# Substitutions in a minibinder against a GntR family regulator

The target is a GntR family transcriptional regulator from Acidimicrobiia.

Target sequence: MRIWIDESARVPPYEQLRAQLRLMVSSGRLKPRERLPPIRSMAEELRLAPGTVARAYRELEWAGIVEGRGRAGTFVVDEPPVAFSVVERQLADAAEAFAAEADRLGAGQQAAMLALETAFASRSDPEMEAD

Starting binder: SKFEAQYEEILEITAAGGDEEAVKKVKKLFKEMFKYIKENSGEFTAAVFESYAQMLFEDYGAVSENDELLEMTDDVFHELVRARKAFLAQ

The two are predicted to dock like this:
Amino acid sequence: MRIWIDESARVPPYEQLRAQLRLMVSSGRLKPRERLPPIRSMAEELRLAPGTVARAYRELEWAGIVEGRGRAGTFVVDEPPVAFSVVERQLADAAEAFAAEADRLGAGQQAAMLALETAFASRSDPEMEAD
Amino acid sequence: SKFEAQYEEILEITAAGGDEEAVKKVKKLFKEMFKYIKENSGEFTAAVFESYAQMLFEDYGAVSENDELLEMTDDVFHELVRARKAFLAQ
Repeated sequence: MRIWIDESARVPPYEQLRAQLRLMVSSGRLKPRERLPPIRSMAEELRLAPGTVARAYRELEWAGIVEGRGRAGTFVVDEPPVAFSVVERQLADAAEAFAAEADRLGAGQQAAMLALETAFASRSDPEMEAD
Repeated sequence: SKFEAQYEEILEITAAGGDEEAVKKVKKLFKEMFKYIKENSGEFTAAVFESYAQMLFEDYGAVSENDELLEMTDDVFHELVRARKAFLAQ
């Protein structure tokens, strides 16, 4: 499972984690009945406090996307309330293709993310005046 | 609300230290919170459910290393989830 947390972002880590997990469910990367990593395992891998991961998991459970089963762990529900949209599927497919191409080029994840950010910046109208 | 006051009291006791007497008091508070949801959730509004969920999103584990207490807060959270599911099914 590929989760990326940017501690310098304005969005808190628990919200970043929740959003990425939700997207994985809505895009089909996490399938119905699939088990999420244990909270401590996820926290260790992401170098986050266990409580930060626990919050993300609780918010997903509150949203009806996952279900806690005590010591058995946390599972994607049978019918998550996140409809699989054509846009989300197409974005997920494009992201996979981009990651595969970055891998073929020998680019690291950080370089790939910077290139993507630069691409979005060049598509926005930057401020017309330097202030 | 009594639920909110009980949770705030748990956080204060836990932050002050975790001796045996504090642990017993926190266990009692969690049991009371669980019972309160079980007995009163039929009268909860959607706003009350959201308010209580936001409180329980707070990371109690950051202030406690006691596995039994962490499990008890999970029990309270899951009772709230169960009660909300019943509320939405009406």

All structures and outcomes here are computed predictions, with no experimental check.

## Trial 1

A53->W and F77->A go in together. In the starting binder, A53 rests against target W62, and F77 against target R58, E61 and W62. Note: the pair is expected to weaken the complex greatly.

No reliable binding mode emerges. The tryptophan may crowd W62 and the alanine may leave a cavity, but their effects can't be separated.

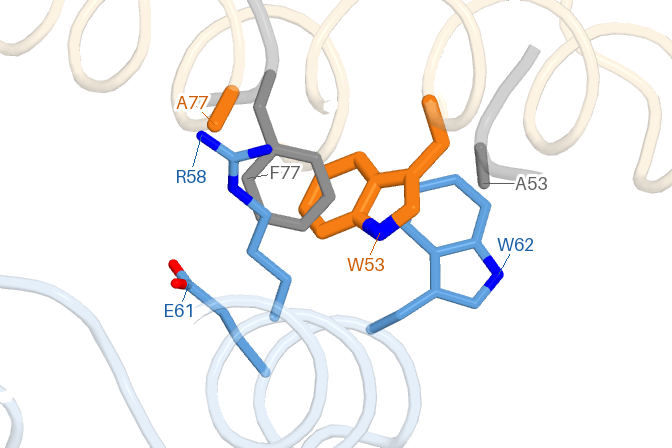
A53->W and F77->A on the earlier pose near target R58, E61 and W62, with old side chains gray, new ones orange and target residues blue. Dashes in these pictures mark polar contacts in a single prediction; only those that persist from model to model count as bonds in the text.

## Trial 2

Binder F57 lies against target R55, R58, E59 and W62. Consider F57->Y, which is predicted to make binding much worse.

The binder's placement becomes uncertain. Tyrosine adds only a hydroxyl, so this site probably lacks the room or a hydrogen-bond partner for it.

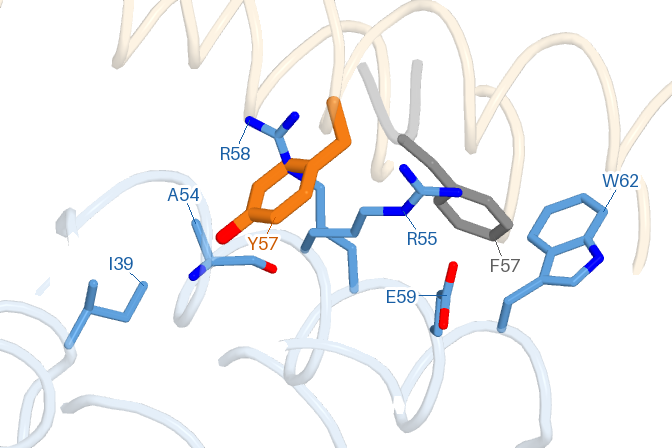
F57->Y on the earlier pose, with target I39, A54, R55, R58, E59 and W62.

## Trial 3

F49->W and A53->Y enlarge two binder residues that touch target W62. The thing to know about this pair is that it sharply weakens the predicted interaction.

There is no convincing pose. The extra bulk, one helical turn apart, may overfill the space around W62, though either substitution could be responsible.

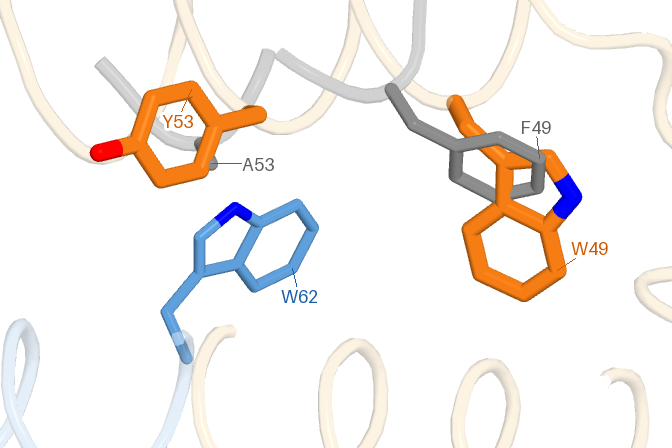
F49->W and A53->Y beside target W62.

## Trial 4

K31->E reverses a charge on the binder's second helix, where the lysine makes no lasting target contact. If it were made, predicted binding would be about the same.

The glutamate also stays clear of the target. Binder D67 loses its salt bridge to target R40, which suggests that bridge contributes little. The starting binder remains the current lead.

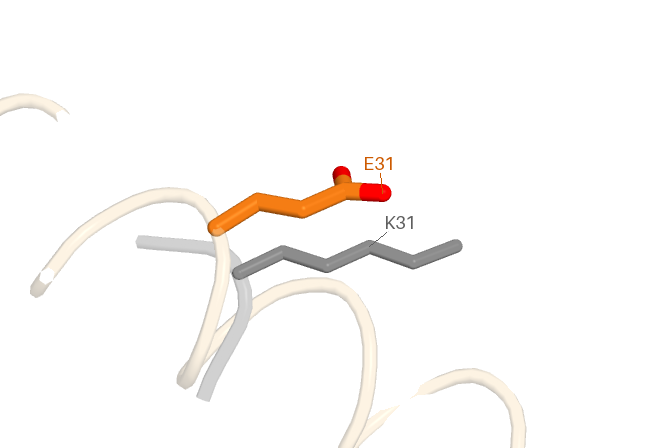
K31->E, with no target residue near enough to draw.

## Trial 5

G17->S changes a binder loop and V23->I the second helix, and neither original residue holds a contact with the target. Following these substitutions, the binder is predicted to bind much more strongly, and it becomes the current lead.

Neither new residue engages the target, but the pose shifts. Binder E58 gains a salt bridge to target R55, binder Y60 settles against that arginine, and binder S64 forms a backbone-to-backbone hydrogen bond with target G51. Binder L56 loses its backbone hydrogen bond to target R58. The effect is presumably indirect, perhaps through the binder's own packing, and neither substitution can take sole credit.

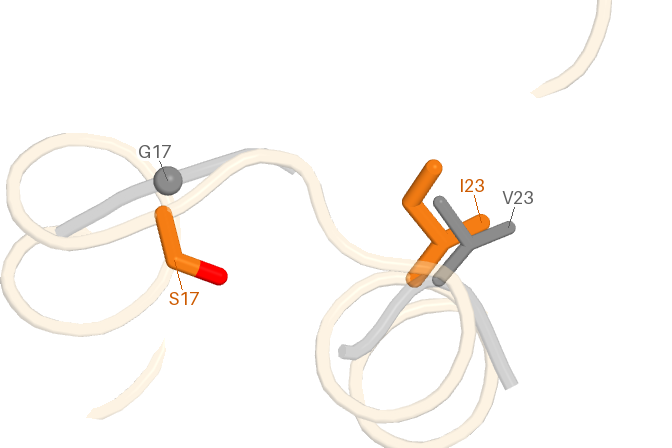
G17->S and V23->I, with the old binder laid onto the new pose and no target residue in drawing range.

## Trial 6

Next come A53->V and E65->G. In the current lead, A53 touches target W62 and the loop residue E65 touches target A49. Note: the pair is expected to leave the complex far weaker.

No dependable pose is found. Branched valine may fit the helix poorly, or glycine may loosen the loop while giving up the A49 contact.

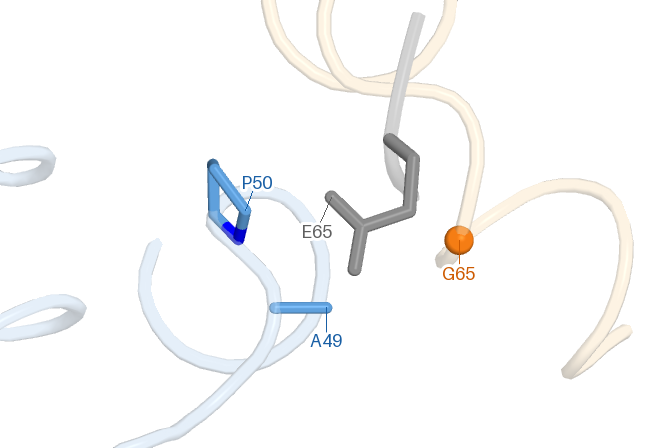
E65->G on the earlier pose, near target A49 and P50.

## Trial 7

Binder E50 both hydrogen-bonds to target W62 and lies against it. Consider E50->Y, which worsens predicted binding severely.

The complex has no trustworthy arrangement. A rigid ring probably can't reproduce the way glutamate reaches along W62 to place its carboxylate.

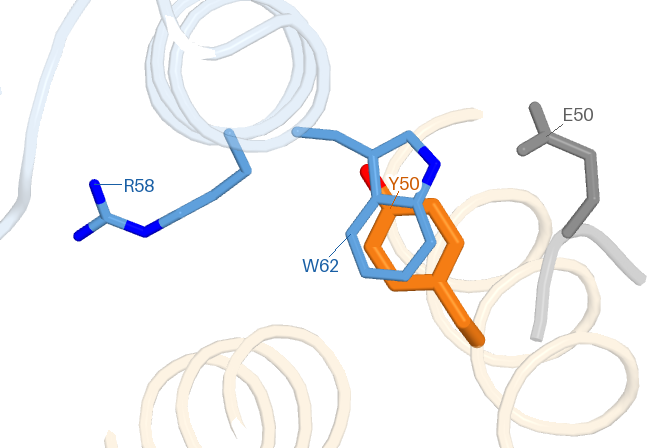
E50->Y on the earlier pose, with target R58 and W62.

## Trial 8

F57->Y returns, now with V81->G. Binder F57 contacts target R55, R58, E59 and W62, and binder V81 contacts W62. The thing to know about this combination is that the modelled interaction is much weaker.

The pose is again unresolved. F57->Y did that by itself in the starting binder, so the cost of losing the valine is unknown.

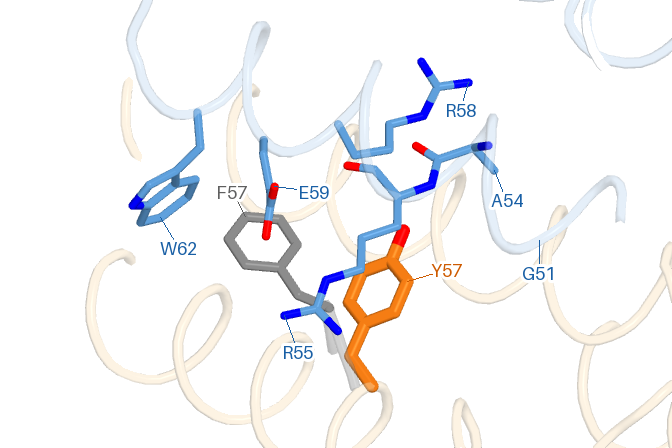
F57->Y on the earlier pose, among target G51, A54, R55, R58, E59 and W62.

## Trial 9

E58->R replaces the binder glutamate that forms a salt bridge with target R55. If it were made, the model suggests binding would be compromised.

The arginine only grazes R55, and binder L70 comes off target P50. Repulsion between the two positive side chains is a likely cause.

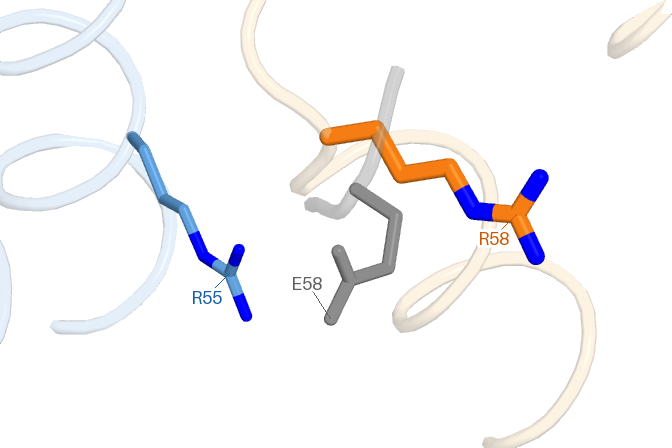
E58->R beside target R55.

## Trial 10

F49->Y adds a hydroxyl to a binder ring that leans on target W62. Following it, the binder is predicted to bind far more weakly.

The tyrosine still touches W62, but binder E58 loses its bridge to target R55, and binder Y60 leaves target A54 and R55. The backbones of binder L56 and F57 gain hydrogen bonds to target R58 and R55, respectively, and binder T73 meets R58. The hydroxyl may nudge the helix into a poorer fit.

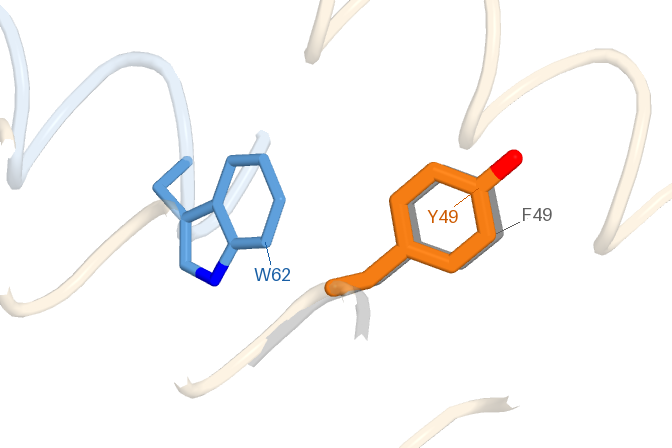
F49->Y beside target W62.

## Trial 11

R84->I replaces a binder arginine that lies against target W62 and hydrogen-bonds to its backbone. Note: this is expected to weaken the complex substantially.

The binder adopts a different pose, with the isoleucine making no stable target contact. Shorter and unable to donate a side-chain hydrogen bond, it probably can't anchor this end of the interface.

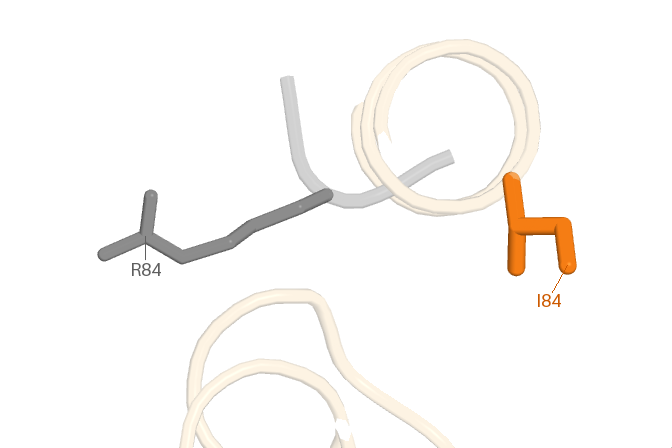
R84->I, with the old binder laid onto the new pose and no target residue close enough to show.

## Trial 12

Binder F57 sits against target R55, R58, E59 and W62, while S64 shares a backbone hydrogen bond with target G51. Consider F57->Q with S64->E, which together make predicted binding much worse.

Binder Q57 touches target E59 and forms a backbone hydrogen bond to R55, but no longer covers R58 or W62. Binder E64 touches G51 without the hydrogen bond. The binder's E58 bridge to R55 also goes, as do its Y60 contacts with A54 and R55. Losing the ring is a plausible cause, but isn't isolated here.

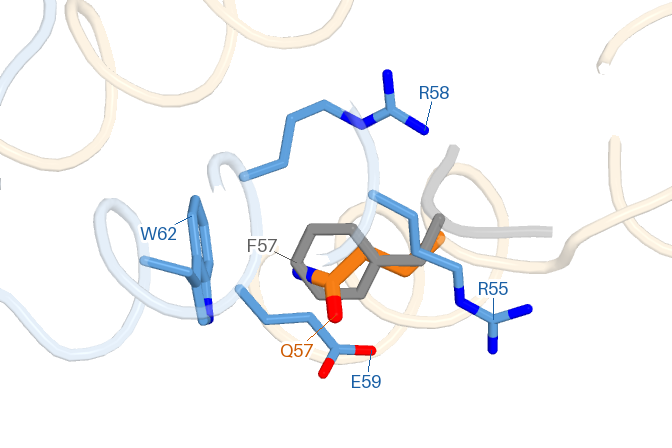
F57->Q with target R55, R58, E59 and W62.

## Trial 13

E50->D shortens the binder acid that lies along target W62 and hydrogen-bonds to it. The thing to know about this substitution is that it greatly weakens the computed interaction.

Aspartate keeps the hydrogen bond but loses the packing. Binder Y60 leaves target A54, R55 and R58, while binder F57 gains a backbone hydrogen bond to R55. Taken with the tyrosine result, this suggests position 50 needs glutamate's length as well as its carboxylate.

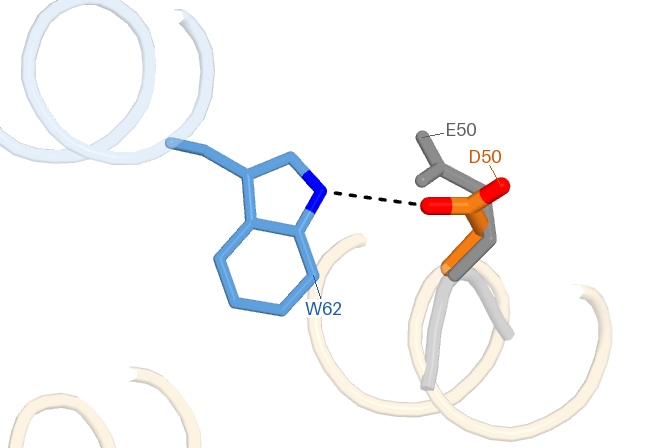
E50->D beside target W62.

## Trial 14

D59->L removes a charge from the binder's third helix. The aspartate touched target G51 at the start, but has no persistent target contact in the current lead. If this substitution were made, predicted binding would be improved, and the variant becomes the current lead.

The leucine has no persistent target contact either, so the contacts don't explain the gain. One possibility is a steadier helix, since leucine favors helices more than aspartate does.

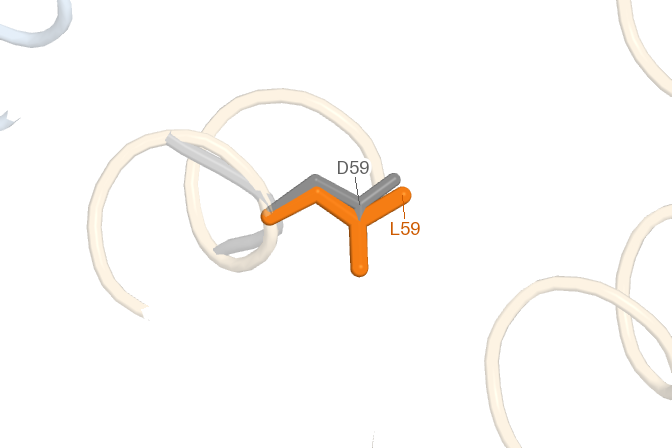
D59->L, with no target residue near enough to draw.

## Trial 15

F77->D puts an acid in place of the binder ring that contacts target R58, E61 and W62. Following it, the binder is expected to bind much more weakly.

The aspartate touches R58 and forms a salt bridge with it, but the pose shifts and binder F49 and E50 both leave W62. Binder A53 gains a backbone hydrogen bond to R58, and binder F57 and Y60 reach target G51 and I39, respectively. These gains apparently can't replace the packing around W62.

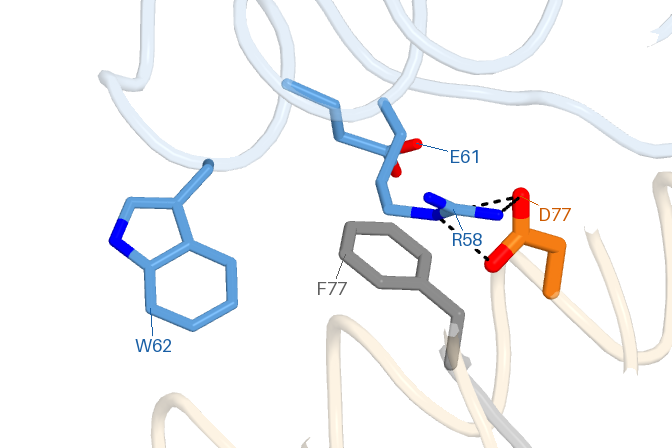
F77->D with target R58, E61 and W62.

## Trial 16

A53->L and E58->K alter the binder alanine against target W62 and the glutamate bridged to target R55. Note: the pair is expected to weaken the complex.

The leucine touches W62, but binder F49 and E50 no longer do, perhaps displaced by its bulk. The lysine holds no target contact and, like arginine earlier, may be repelled by R55. Either could account for the loss.

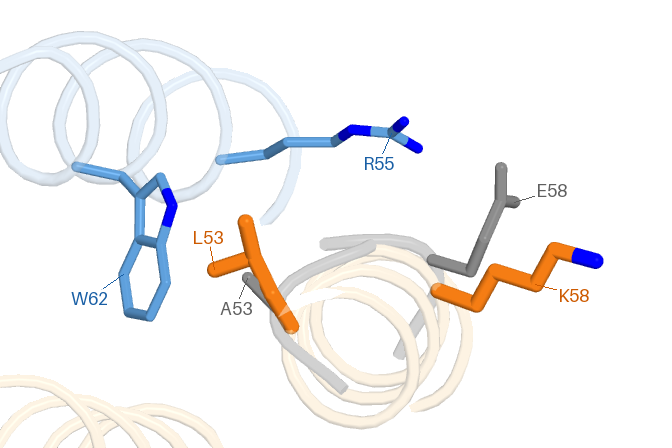
A53->L and E58->K with target R55 and W62.

## Trial 17

Binder E58 is still paired with target R55 in the current lead. Consider E58->Q, which leaves predicted binding about the same and is not kept.

Glutamine only brushes R55, so the salt bridge seems dispensable. The loss with arginine therefore probably comes from its positive charge or size.

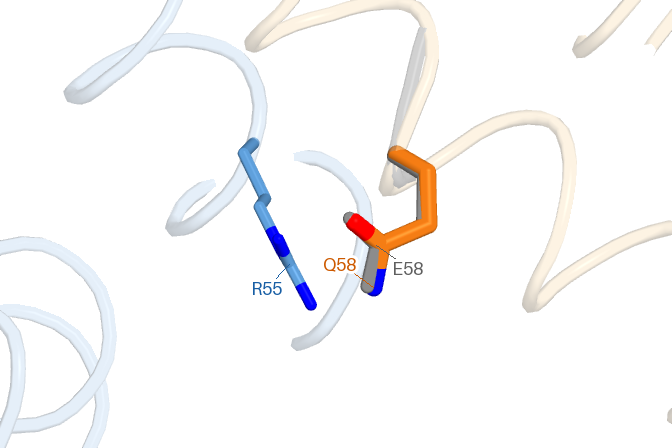
E58->Q beside target R55.

## What this target wants from a binder

The best design comes from trial 14. It carries G17->S, V23->I and D59->L, and is predicted to bind far better than the starting binder.

Final binder: SKFEAQYEEILEITAASGDEEAIKKVKKLFKEMFKYIKENSGEFTAAVFESYAQMLFELYGAVSENDELLEMTDDVFHELVRARKAFLAQ

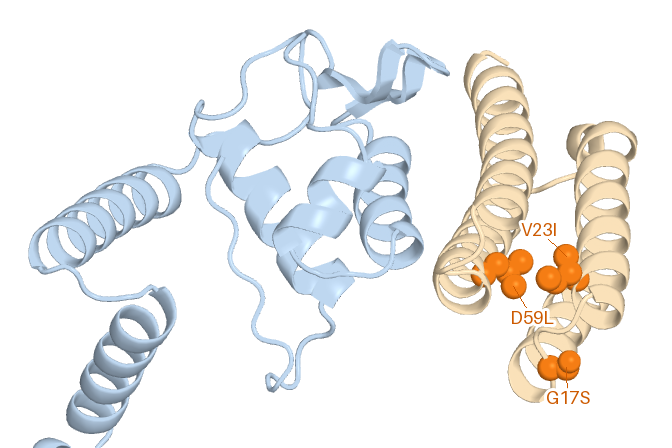
The final complex, with the target pale blue, the binder pale orange and side chains that differ from the start as orange spheres.

The predictions favor a close fit around target W62, supplied by binder F49, E50, A53, F57, F77, L80, V81 and R84. They prefer phenylalanine at 49, 57 and 77, a full-length glutamate at 50, and arginine at 84 to reach the W62 backbone. Alanine looks safest at 53, although larger residues were only tried alongside other substitutions.

Around that core, binder Y60 covers target A54, R55 and R58, binder D74 pairs with target R58, and binder H78 hydrogen-bonds to target E61, though none was varied. Binder S64, E65 and L70 meet the target's A49 to G51 stretch. Binder position 58 accepts glutamate or glutamine.

The modelled results argue against hydroxyls on the rings at binder 49 and 57, positive charge facing target R55, and trading ring packing for a salt bridge. Both predicted gains come from positions without steady target contact, so the most promising approach is to keep the W62 site intact and refine the scaffold around it.